# Substitutions in an antibody Fv against a PqqD family protein

Target, a PqqD family protein from Alphaproteobacteria (residues unprefixed): MIIATQIEDTAVISRKPTLIAADVADEAILLDVDSGYFFQLNKTAARIWNLVEEPSTLSDLYVQLEKVFAVDAATCRREAAEFVVQMRDRGLLVIDESA

Starting Fv (heavy chain H:, light chain L:, each numbered sequentially): VH: QVQLVQSGAEVKKPGASVKVSCKAFGYNFNYNVVHWVRQAPGQGLEWVGWILPVVGWKNYAQKFQGRVTMTRDTSISTAYMELSRLRSDDTAVYYCARQQFGDQYLDIWGQGTMVTVSS VL: DIQMTQSPSSVSASVGDRVTIACRASESIGNNLNWYQQRPGKAPQLLIYAASNLQSGVPSRFSGSGSGTDFTLTINSLQPEDFATYYCQQLRVYSSTFGGGTKLEIK

Predicted starting complex, target first:
Amino acid sequence: MIIATQIEDTAVISRKPTLIAADVADEAILLDVDSGYFFQLNKTAARIWNLVEEPSTLSDLYVQLEKVFAVDAATCRREAAEFVVQMRDRGLLVIDESA
Amino acid sequence: QVQLVQSGAEVKKPGASVKVSCKAFGYNFNYNVVHWVRQAPGQGLEWVGWILPVVGWKNYAQKFQGRVTMTRDTSISTAYMELSRLRSDDTAVYYCARQQFGDQYLDIWGQGTMVTVSS
Amino acid sequence: DIQMTQSPSSVSASVGDRVTIACRASESIGNNLNWYQQRPGKAPQLLIYAASNLQSGVPSRFSGSGSGTDFTLTINSLQPEDFATYYCQQLRVYSSTFGGGTKLEIK
């Protein structure tokens, strides 16, 4: 049995405001100045991070990621949503579904 | 084997500077934070600051602001702490310690470097 | 800066005893509290992180509890090798603070 909580396409994805970042090659290093945790983002996570420099809907994020990845749209959207959820769970992104 | 190896003991006069080194082995030096902590004889532990080698981000305890400088040389996996305008109450063992990414604790400590400041 | 107050400053106990050491933060720190053991002449060693998580290789007789401002380190069935000084610590990007230490002496 699969029970999945799907994020609405209209959900607004934004950075947790206490994070600062630096690019290191095609990756990124983040510091949460509130908690003191340091994070390393791989290439894919760093791209998502960069695309939400300003808040973005999940649907707009899909459009940007589909331009970059050489996979079908359904695969790209599923994996992007998984990355967004993982980044939220790590305390890096905020998902606002009230929009 | 994961370890931090520090430079040897130093004896300094008031007003001088000291530079302590901390060489990392067995892990990715660039992507782990190096903290400095000191302990005066018979006293508790006192945090001095940290440096993140890959990008050079750093922060110092306010007590040491203006007197401490933390640097690193990533080519030899070595962090440095320099303390200037030494006074007798800077006499202490100085430790380096590692904070891994994603963690908020100091899991590996160097052996310590005794710095003695006496006139 | 957050003040970390440890009590007692020293405690004397026998092998087999249960010992409790307290640490209080001047403001809430969630579970961001670590415990270290320092044997005479040695560097500190991590015992417990995030208030209650035992570091790998640390005997199960050590345990930590608490959240917010009040934290406790407990040693069940004290052993001779537990003679040491114990420090609590909070770690933040802008400051980190250790407690004053608790010296555990074995009778």
């Amino acid at each position: 049995m699969i029970i999945a909580t799907q994020i609405e396409d209209t959900a607004v994805i934004s950075r947790k405001p206490t994070l600062i970042a630096a690019d290191v090659a095609d990756e990124a290093i983040l510091l949460d100045v509130d908690s003191g945790y340091f994070f390393q983002l791989n290439k894919t996570a760093a791209r998502i991070w960069n695309l939400v420099e300003e808040p973005s809907t999940l649907s707009d994020l899909y459009v940007q990621l589909e331009k970059v990845f050489a996979v079908d749209a359904a695969t790209c959207r599923r994996e992007a949503a998984e990355f967004v959820v993982q980044m939220r769970d790590r305390g890096l992104l905020v998902i606002d579904e009230s929009a | 084997q994961v370890q931090l190896v520090q430079s040897g003991a130093e004896v300094k006069k008031p007003g001088a500077s000291v530079k302590v080194s901390c060489k990392a082995f067995g892990y990715n030096f660039n992507y782990n934070v190096v903290h400095w902590v000191r302990q005066a004889p018979g006293q508790g532990l006192e945090w001095v600051g940290w440096i993140l080698p890959v990008v050079g981000w750093k922060n110092y305890a306010q007590k040491f602001q203006g007197r401490v400088t933390m640097t690193r040389d990533t080519s030899i996996s070595t962090a440095y702490m320099e303390l200037s305008r030494l006074r007798s109450d800077d006499t202490a063992v100085y430790y380096c310690a590692r904070q891994q990414f994603g963690d908020q604790y100091l899991d590996i400590w160097g052996q310590g470097t005794m710095v003695t400041v006496s006139s | 800066d957050i003040q970390m107050t440890q009590s007692p400053s020293s405690v004397s106990a026998s092998v087999g005893d249960r010992v409790t050491i307290a640490c209080r933060a001047s403001e809430s720190i969630g579970n961001n509290l670590n415990w270290y053991q320092q044997r005479p002449g040695k560097a500190p060693q991590l015992l417990i992180y995030a208030a209650s998580n035992l570091q790998s290789g640390v005997p199960s007789r050590f345990s930590g509890s608490g959240s917010g401002t009040d934290f406790t380190l407990t040693i069940n069935s004290l052993q001779p090798e537990d003679f040491a000084t114990y420090y609590c610590q909070q770690l933040r990007v802008y400051s980190s603070t250790f407690g004053g230490g608790t010296k555990l002496e074995i009778k």

Every structure and outcome here comes from computer prediction, with nothing measured in a laboratory.

## Round 1: H:Q99I

Q: Is the H:Q99I variant predicted to bind less or more avidly than its parent, the starting design?

A: About equally avidly, so the parent stays. The glutamine in CDR-H3 rests against target F38, whereas isoleucine finds no steady partner. Hydrogen bonds from H:G102 to F38 and H:Q104 to Y37 also disappear. Meanwhile H:V55 reaches A22 and H:W57 adds L30 and F38, which may offset the losses.

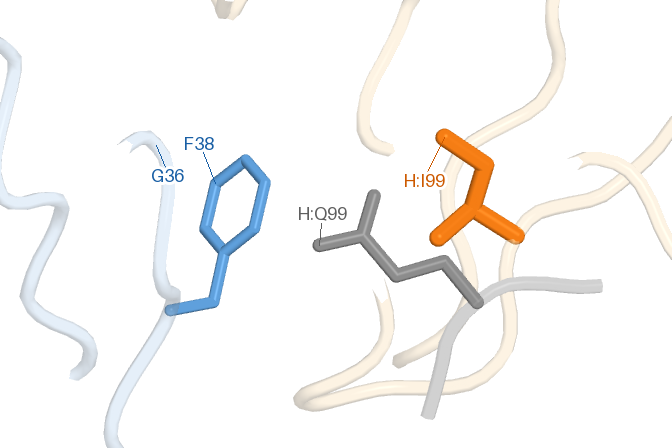
H:Q99I beside G36 and F38, with the old side chain gray, the new one orange and target residues blue. Here and below, any dashes link polar atoms that lie close in one sampled model; only those that persist from model to model count as bonds in the text.

## Round 2: H:Q104Y

Q: Does H:Q104Y leave predicted binding unchanged?

A: Yes, essentially, and the parent is kept. This CDR-H3 glutamine lies against Y37 and hydrogen-bonds to it and to the S35 backbone. Tyrosine still covers Y37 but bonds to the F38 backbone instead, while H:G102 loses its bond there. H:W57 gains L30 and F38, and L:V93 gains F38. The particular hydrogen bonds seem exchangeable.

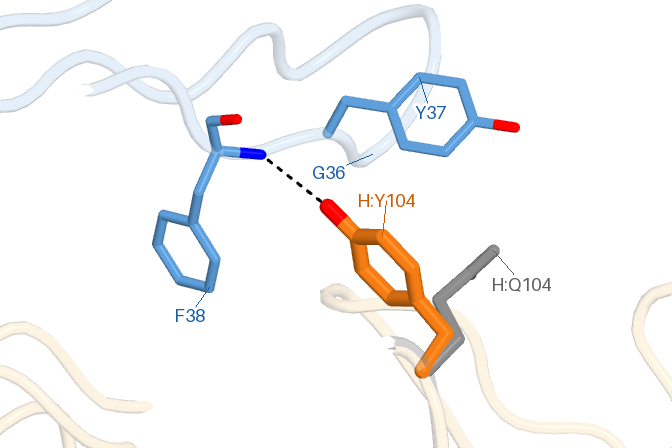
H:Q104Y near G36, Y37 and F38, with the parent laid onto the new pose.

## Round 3: H:Y31I and L:Y94W

Q: What do H:Y31I and L:Y94W together do to the modelled interaction?

A: They loosen it greatly, and both are dropped. In the parent, H:Y31 in CDR-H1 lies against I29 and Q40, and L:Y94 in CDR-L3 meets target V33. The variant cannot be placed reliably, so its contacts are unknown. This round alone cannot separate removing one aromatic side chain from enlarging the other.

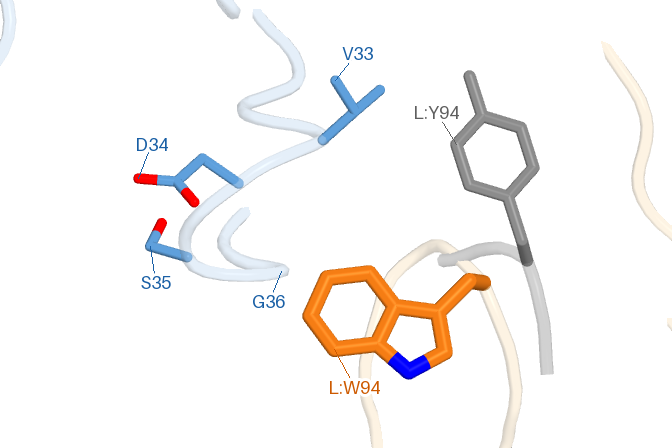
L:Y94W beside target V33, D34, S35 and G36.

## Round 4: L:Y94F

Q: Is L:Y94F tolerated without loss of predicted affinity?

A: Yes, with computed affinity about unchanged, so the parent remains. Phenylalanine sits against target V33 just as tyrosine does. That suggests the hydroxyl adds little at this nonpolar contact.

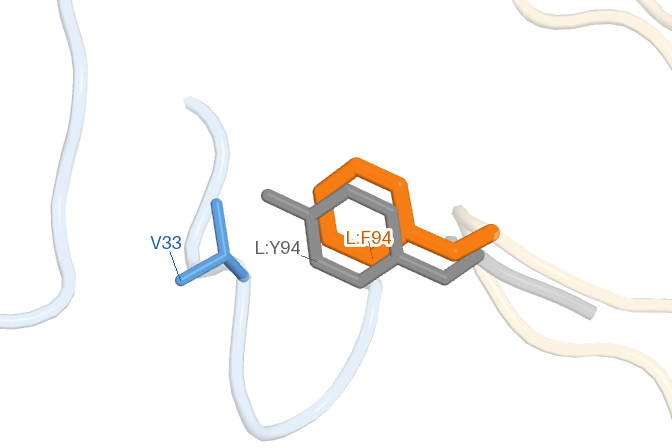
L:Y94F next to target V33.

## Round 5: H:Q104S

Q: Should we expect the H:Q104S variant to bind less or more avidly than the parent?

A: Less avidly, by prediction, and it is set aside. Glutamine reaches S35 and Y37, while the serine variant has no dependable placement. Since tyrosine is tolerated here, serine is plausibly too short to cover the Y37 ring, and being polar does not make up for that.

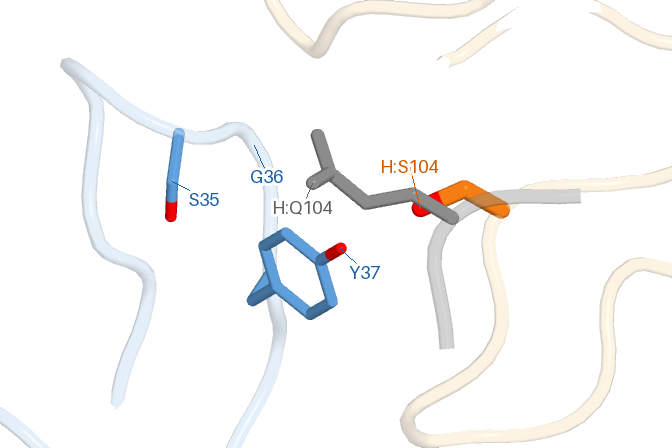
H:Q104S with target S35, G36 and Y37.

## Round 6: H:V33L and L:L91T

Q: Do H:V33L and L:L91T leave computed binding unchanged?

A: Yes, roughly, and neither is carried forward. Leucine preserves the hydrophobic contact that H:V33 in CDR-H1 makes with F38. Position L:91 in CDR-L3 has no steady target contact with either residue. As in round 1, the bonds from H:G102 to F38 and H:Q104 to Y37 vanish while H:W57 gains L30 and F38, perhaps an even trade.

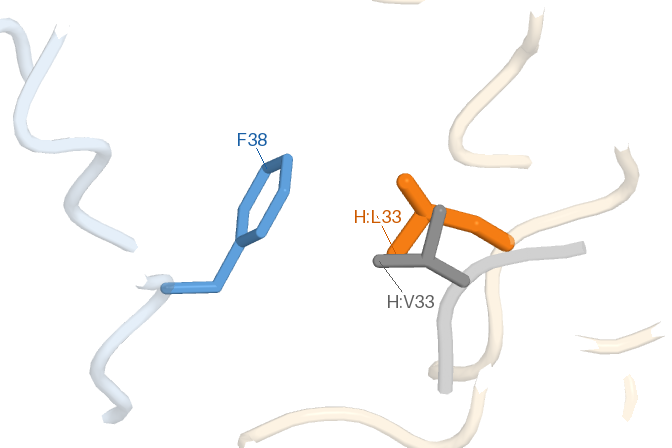
H:V33L beside target F38.

## Round 7: H:Y31T

Q: What does H:Y31T do to the predicted interaction?

A: It loosens it sharply, so the parent stands. Tyrosine spans I29 and Q40, and with threonine no trustworthy complex emerges. Both threonine and the isoleucine of round 3 are smaller and branch near the backbone, so they probably cannot supply the ring's reach and flat surface.

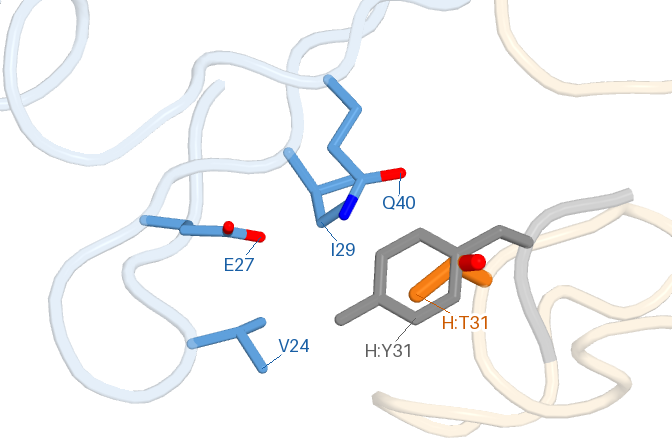
H:Y31T among target V24, E27, I29 and Q40.

## Round 8: H:G102R

Q: Is H:G102R tolerated without loss of modelled affinity?

A: Yes, and predicted affinity even improves, making this the new parent. Glycine in CDR-H3 forms a backbone-to-backbone hydrogen bond with F38. Arginine lacks that bond here and only grazes Y37, while H:W57 picks up L30. These contacts do not readily explain the gain. Replacing a flexible glycine may steady the loop.

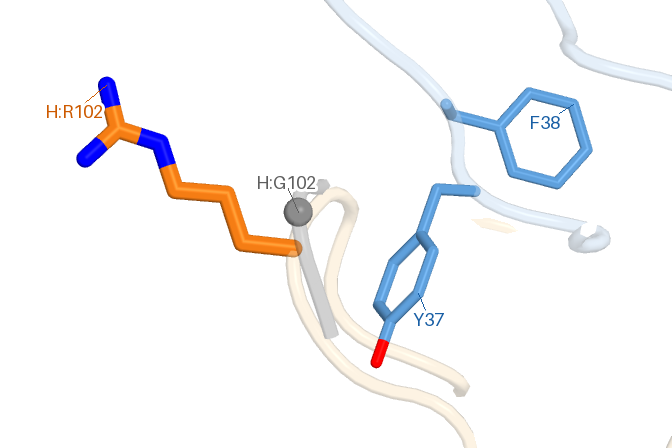
H:G102R near target Y37 and F38.

## Round 9: H:D103V

Q: Is the H:D103V variant computed to bind less or more avidly than the parent carrying H:G102R?

A: More avidly, and it becomes the parent. The aspartate has no lasting target contact, and valine merely brushes G36 and Y37. More changes among its CDR-H3 neighbours: H:Q99 bonds to the G36 backbone and settles against F38, and H:R102 pairs its backbone with that of F38. Valine favors extended backbones and carries no charge, so it may help the loop lie along this target strand.

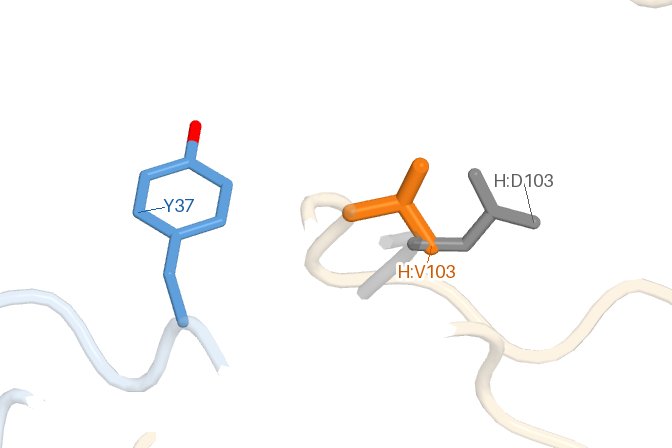
H:D103V beside target Y37.

## Round 10: H:V33G and L:V93I

Q: Do H:V33G and L:V93I leave predicted binding unchanged?

A: No, it goes down steeply, and the parent is retained. H:V33 touches F38, while L:V93 in CDR-L3 fits against target L31, V33 and G36. The variant's position is uncertain. Glycine could leave a hollow beside F38, or isoleucine could crowd its site, but neither is tested alone.

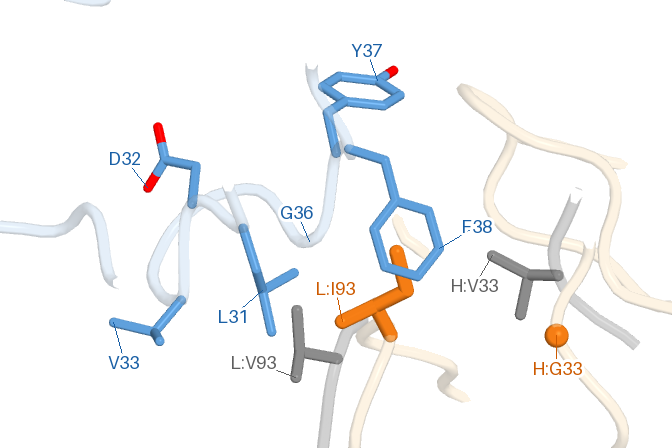
L:V93I and H:V33G with target L31, D32, V33, G36, Y37 and F38.

## Round 11: H:V55R

Q: What does H:V55R do to the computed interaction?

A: It loosens it severely and is not kept. This CDR-H2 valine only skims A22, V24 and I29, yet the arginine variant finds no convincing fit. Those target residues are all nonpolar, so a long, charged side chain may be hard to accommodate among them.

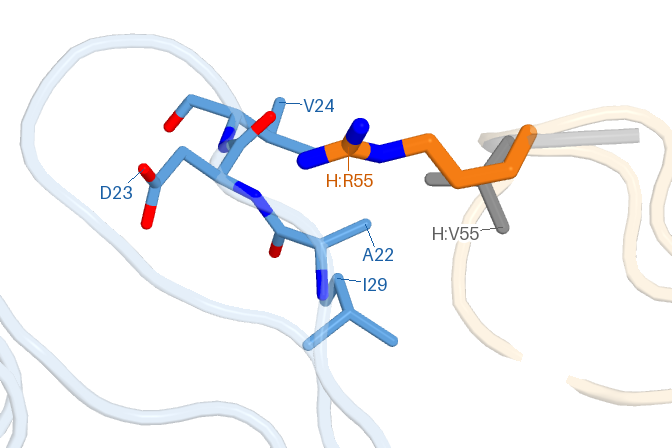
H:V55R laid onto the parent's pose, near A22, D23, V24 and I29.

## Round 12: L:Y94W

Q: Is L:Y94W by itself tolerated without loss of expected affinity?

A: Yes, predicted affinity is about the same, and the parent stays. Tyrosine now touches target V33 only lightly, and tryptophan makes fuller contact without evident benefit. This points to H:Y31I as the likely cause of the loss in round 3, although the parent has changed since then.

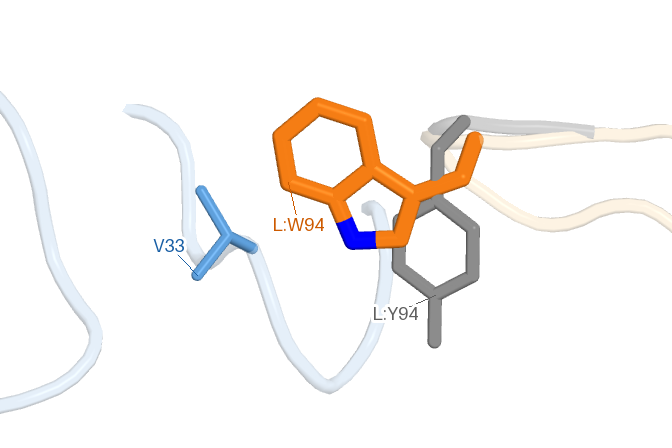
L:Y94W next to target V33.

## Round 13: H:V33F and H:R102L

Q: With H:V33F and H:R102L, is the Fv predicted to bind less or more avidly than the parent?

A: Far less avidly, so both are discarded. In the parent, H:V33 meets F38, and H:R102 bonds to the F38 backbone and leans on F39, despite the like charge of nearby R90. No reliable arrangement is found for the variant. Phenylalanine may be too bulky at H:33, or leucine may replace arginine poorly, and the pair leaves this unresolved.

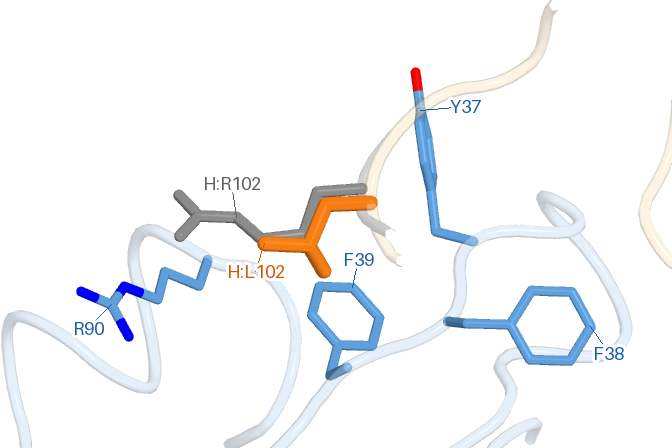
H:R102L laid onto the parent's pose, near Y37, F38, F39 and R90.

## Round 14: H:Q104I and L:R92G

Q: Do H:Q104I and L:R92G leave modelled binding unchanged?

A: No, it goes up, and this variant becomes the parent. Isoleucine gives up glutamine's hydrogen bonds to S35 and Y37 and nestles against G36 and Y37. With rounds 2 and 5, this suggests that covering Y37 matters more than bonding to it. Position L:92 in CDR-L3 has no steady contact before or after, but glycine could act through charge or loop shape, so the credit belongs to the pair.

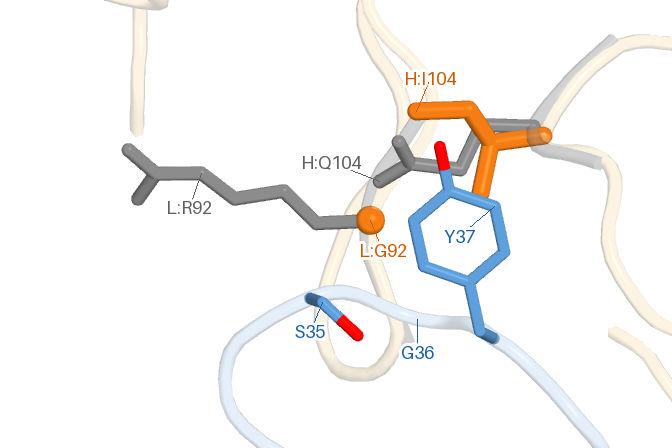
H:Q104I and L:R92G with target S35, G36 and Y37.

## Round 15: H:W57F and H:Q99L

Q: What do H:W57F and H:Q99L do to the predicted interaction?

A: They loosen it greatly, and the parent is kept. H:W57 in CDR-H2 spreads over I20, A21, A22, I29, L30 and L31, while H:Q99 bonds to the G36 backbone and touches F38. The variant's contacts cannot be read with confidence. Phenylalanine offers less surface, and leucine's side chain cannot hydrogen-bond, so either may contribute. Isoleucine is tolerated at H:99 in round 1, but that parent lacks the G36 bond.

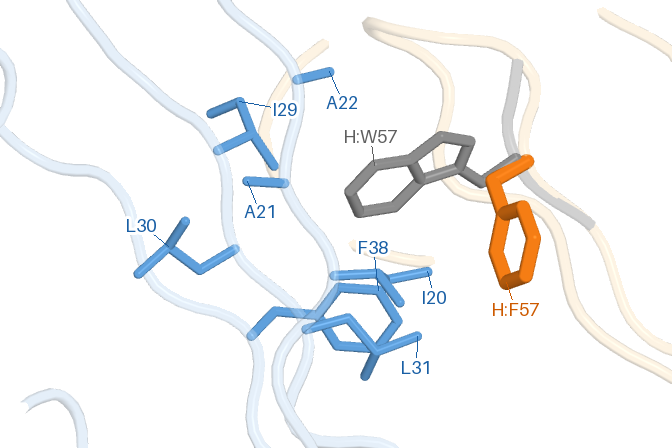
H:W57F laid onto the parent's pose, among I20, A21, A22, I29, L30, L31 and F38.

## The design with H:G102R, H:D103V, H:Q104I and L:R92G

The best design overall: VH: QVQLVQSGAEVKKPGASVKVSCKAFGYNFNYNVVHWVRQAPGQGLEWVGWILPVVGWKNYAQKFQGRVTMTRDTSISTAYMELSRLRSDDTAVYYCARQQFRVIYLDIWGQGTMVTVSS VL: DIQMTQSPSSVSASVGDRVTIACRASESIGNNLNWYQQRPGKAPQLLIYAASNLQSGVPSRFSGSGSGTDFTLTINSLQPEDFATYYCQQLGVYSSTFGGGTKLEIK

It is predicted to bind far better than the start, and its interface is modelled with confidence.

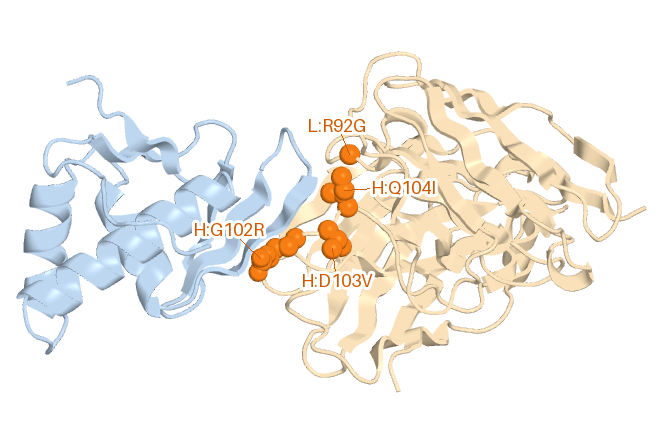
The final complex, with the target pale blue, the binder pale orange and side chains that differ from the start as orange spheres.

The predictions favor a binder that covers the target's hydrophobic strands around I29, L31 and F38. H:W50, H:L52, H:V54, H:W57, H:F101 and L:V93 supply much of that nonpolar cover, though none is varied alone. H:31 appears to need tyrosine's reach, and H:33 suits a medium aliphatic side chain against F38. L:94 accepts tyrosine, phenylalanine or tryptophan.

Along target G36 to F39, they favor arginine at H:102, valine at H:103 and enough bulk at H:104 to cover Y37, with isoleucine doing best in company with L:G92. In that setting, H:Q99 and H:R102 hydrogen-bond to the target's backbone.

They disfavor small branched residues at H:31, arginine at H:55 and serine at H:104. Glycine or phenylalanine at H:33, a smaller ring at H:57, leucine at H:99 or H:102, and isoleucine at L:93 also warrant caution, though the evidence against them comes only from paired substitutions.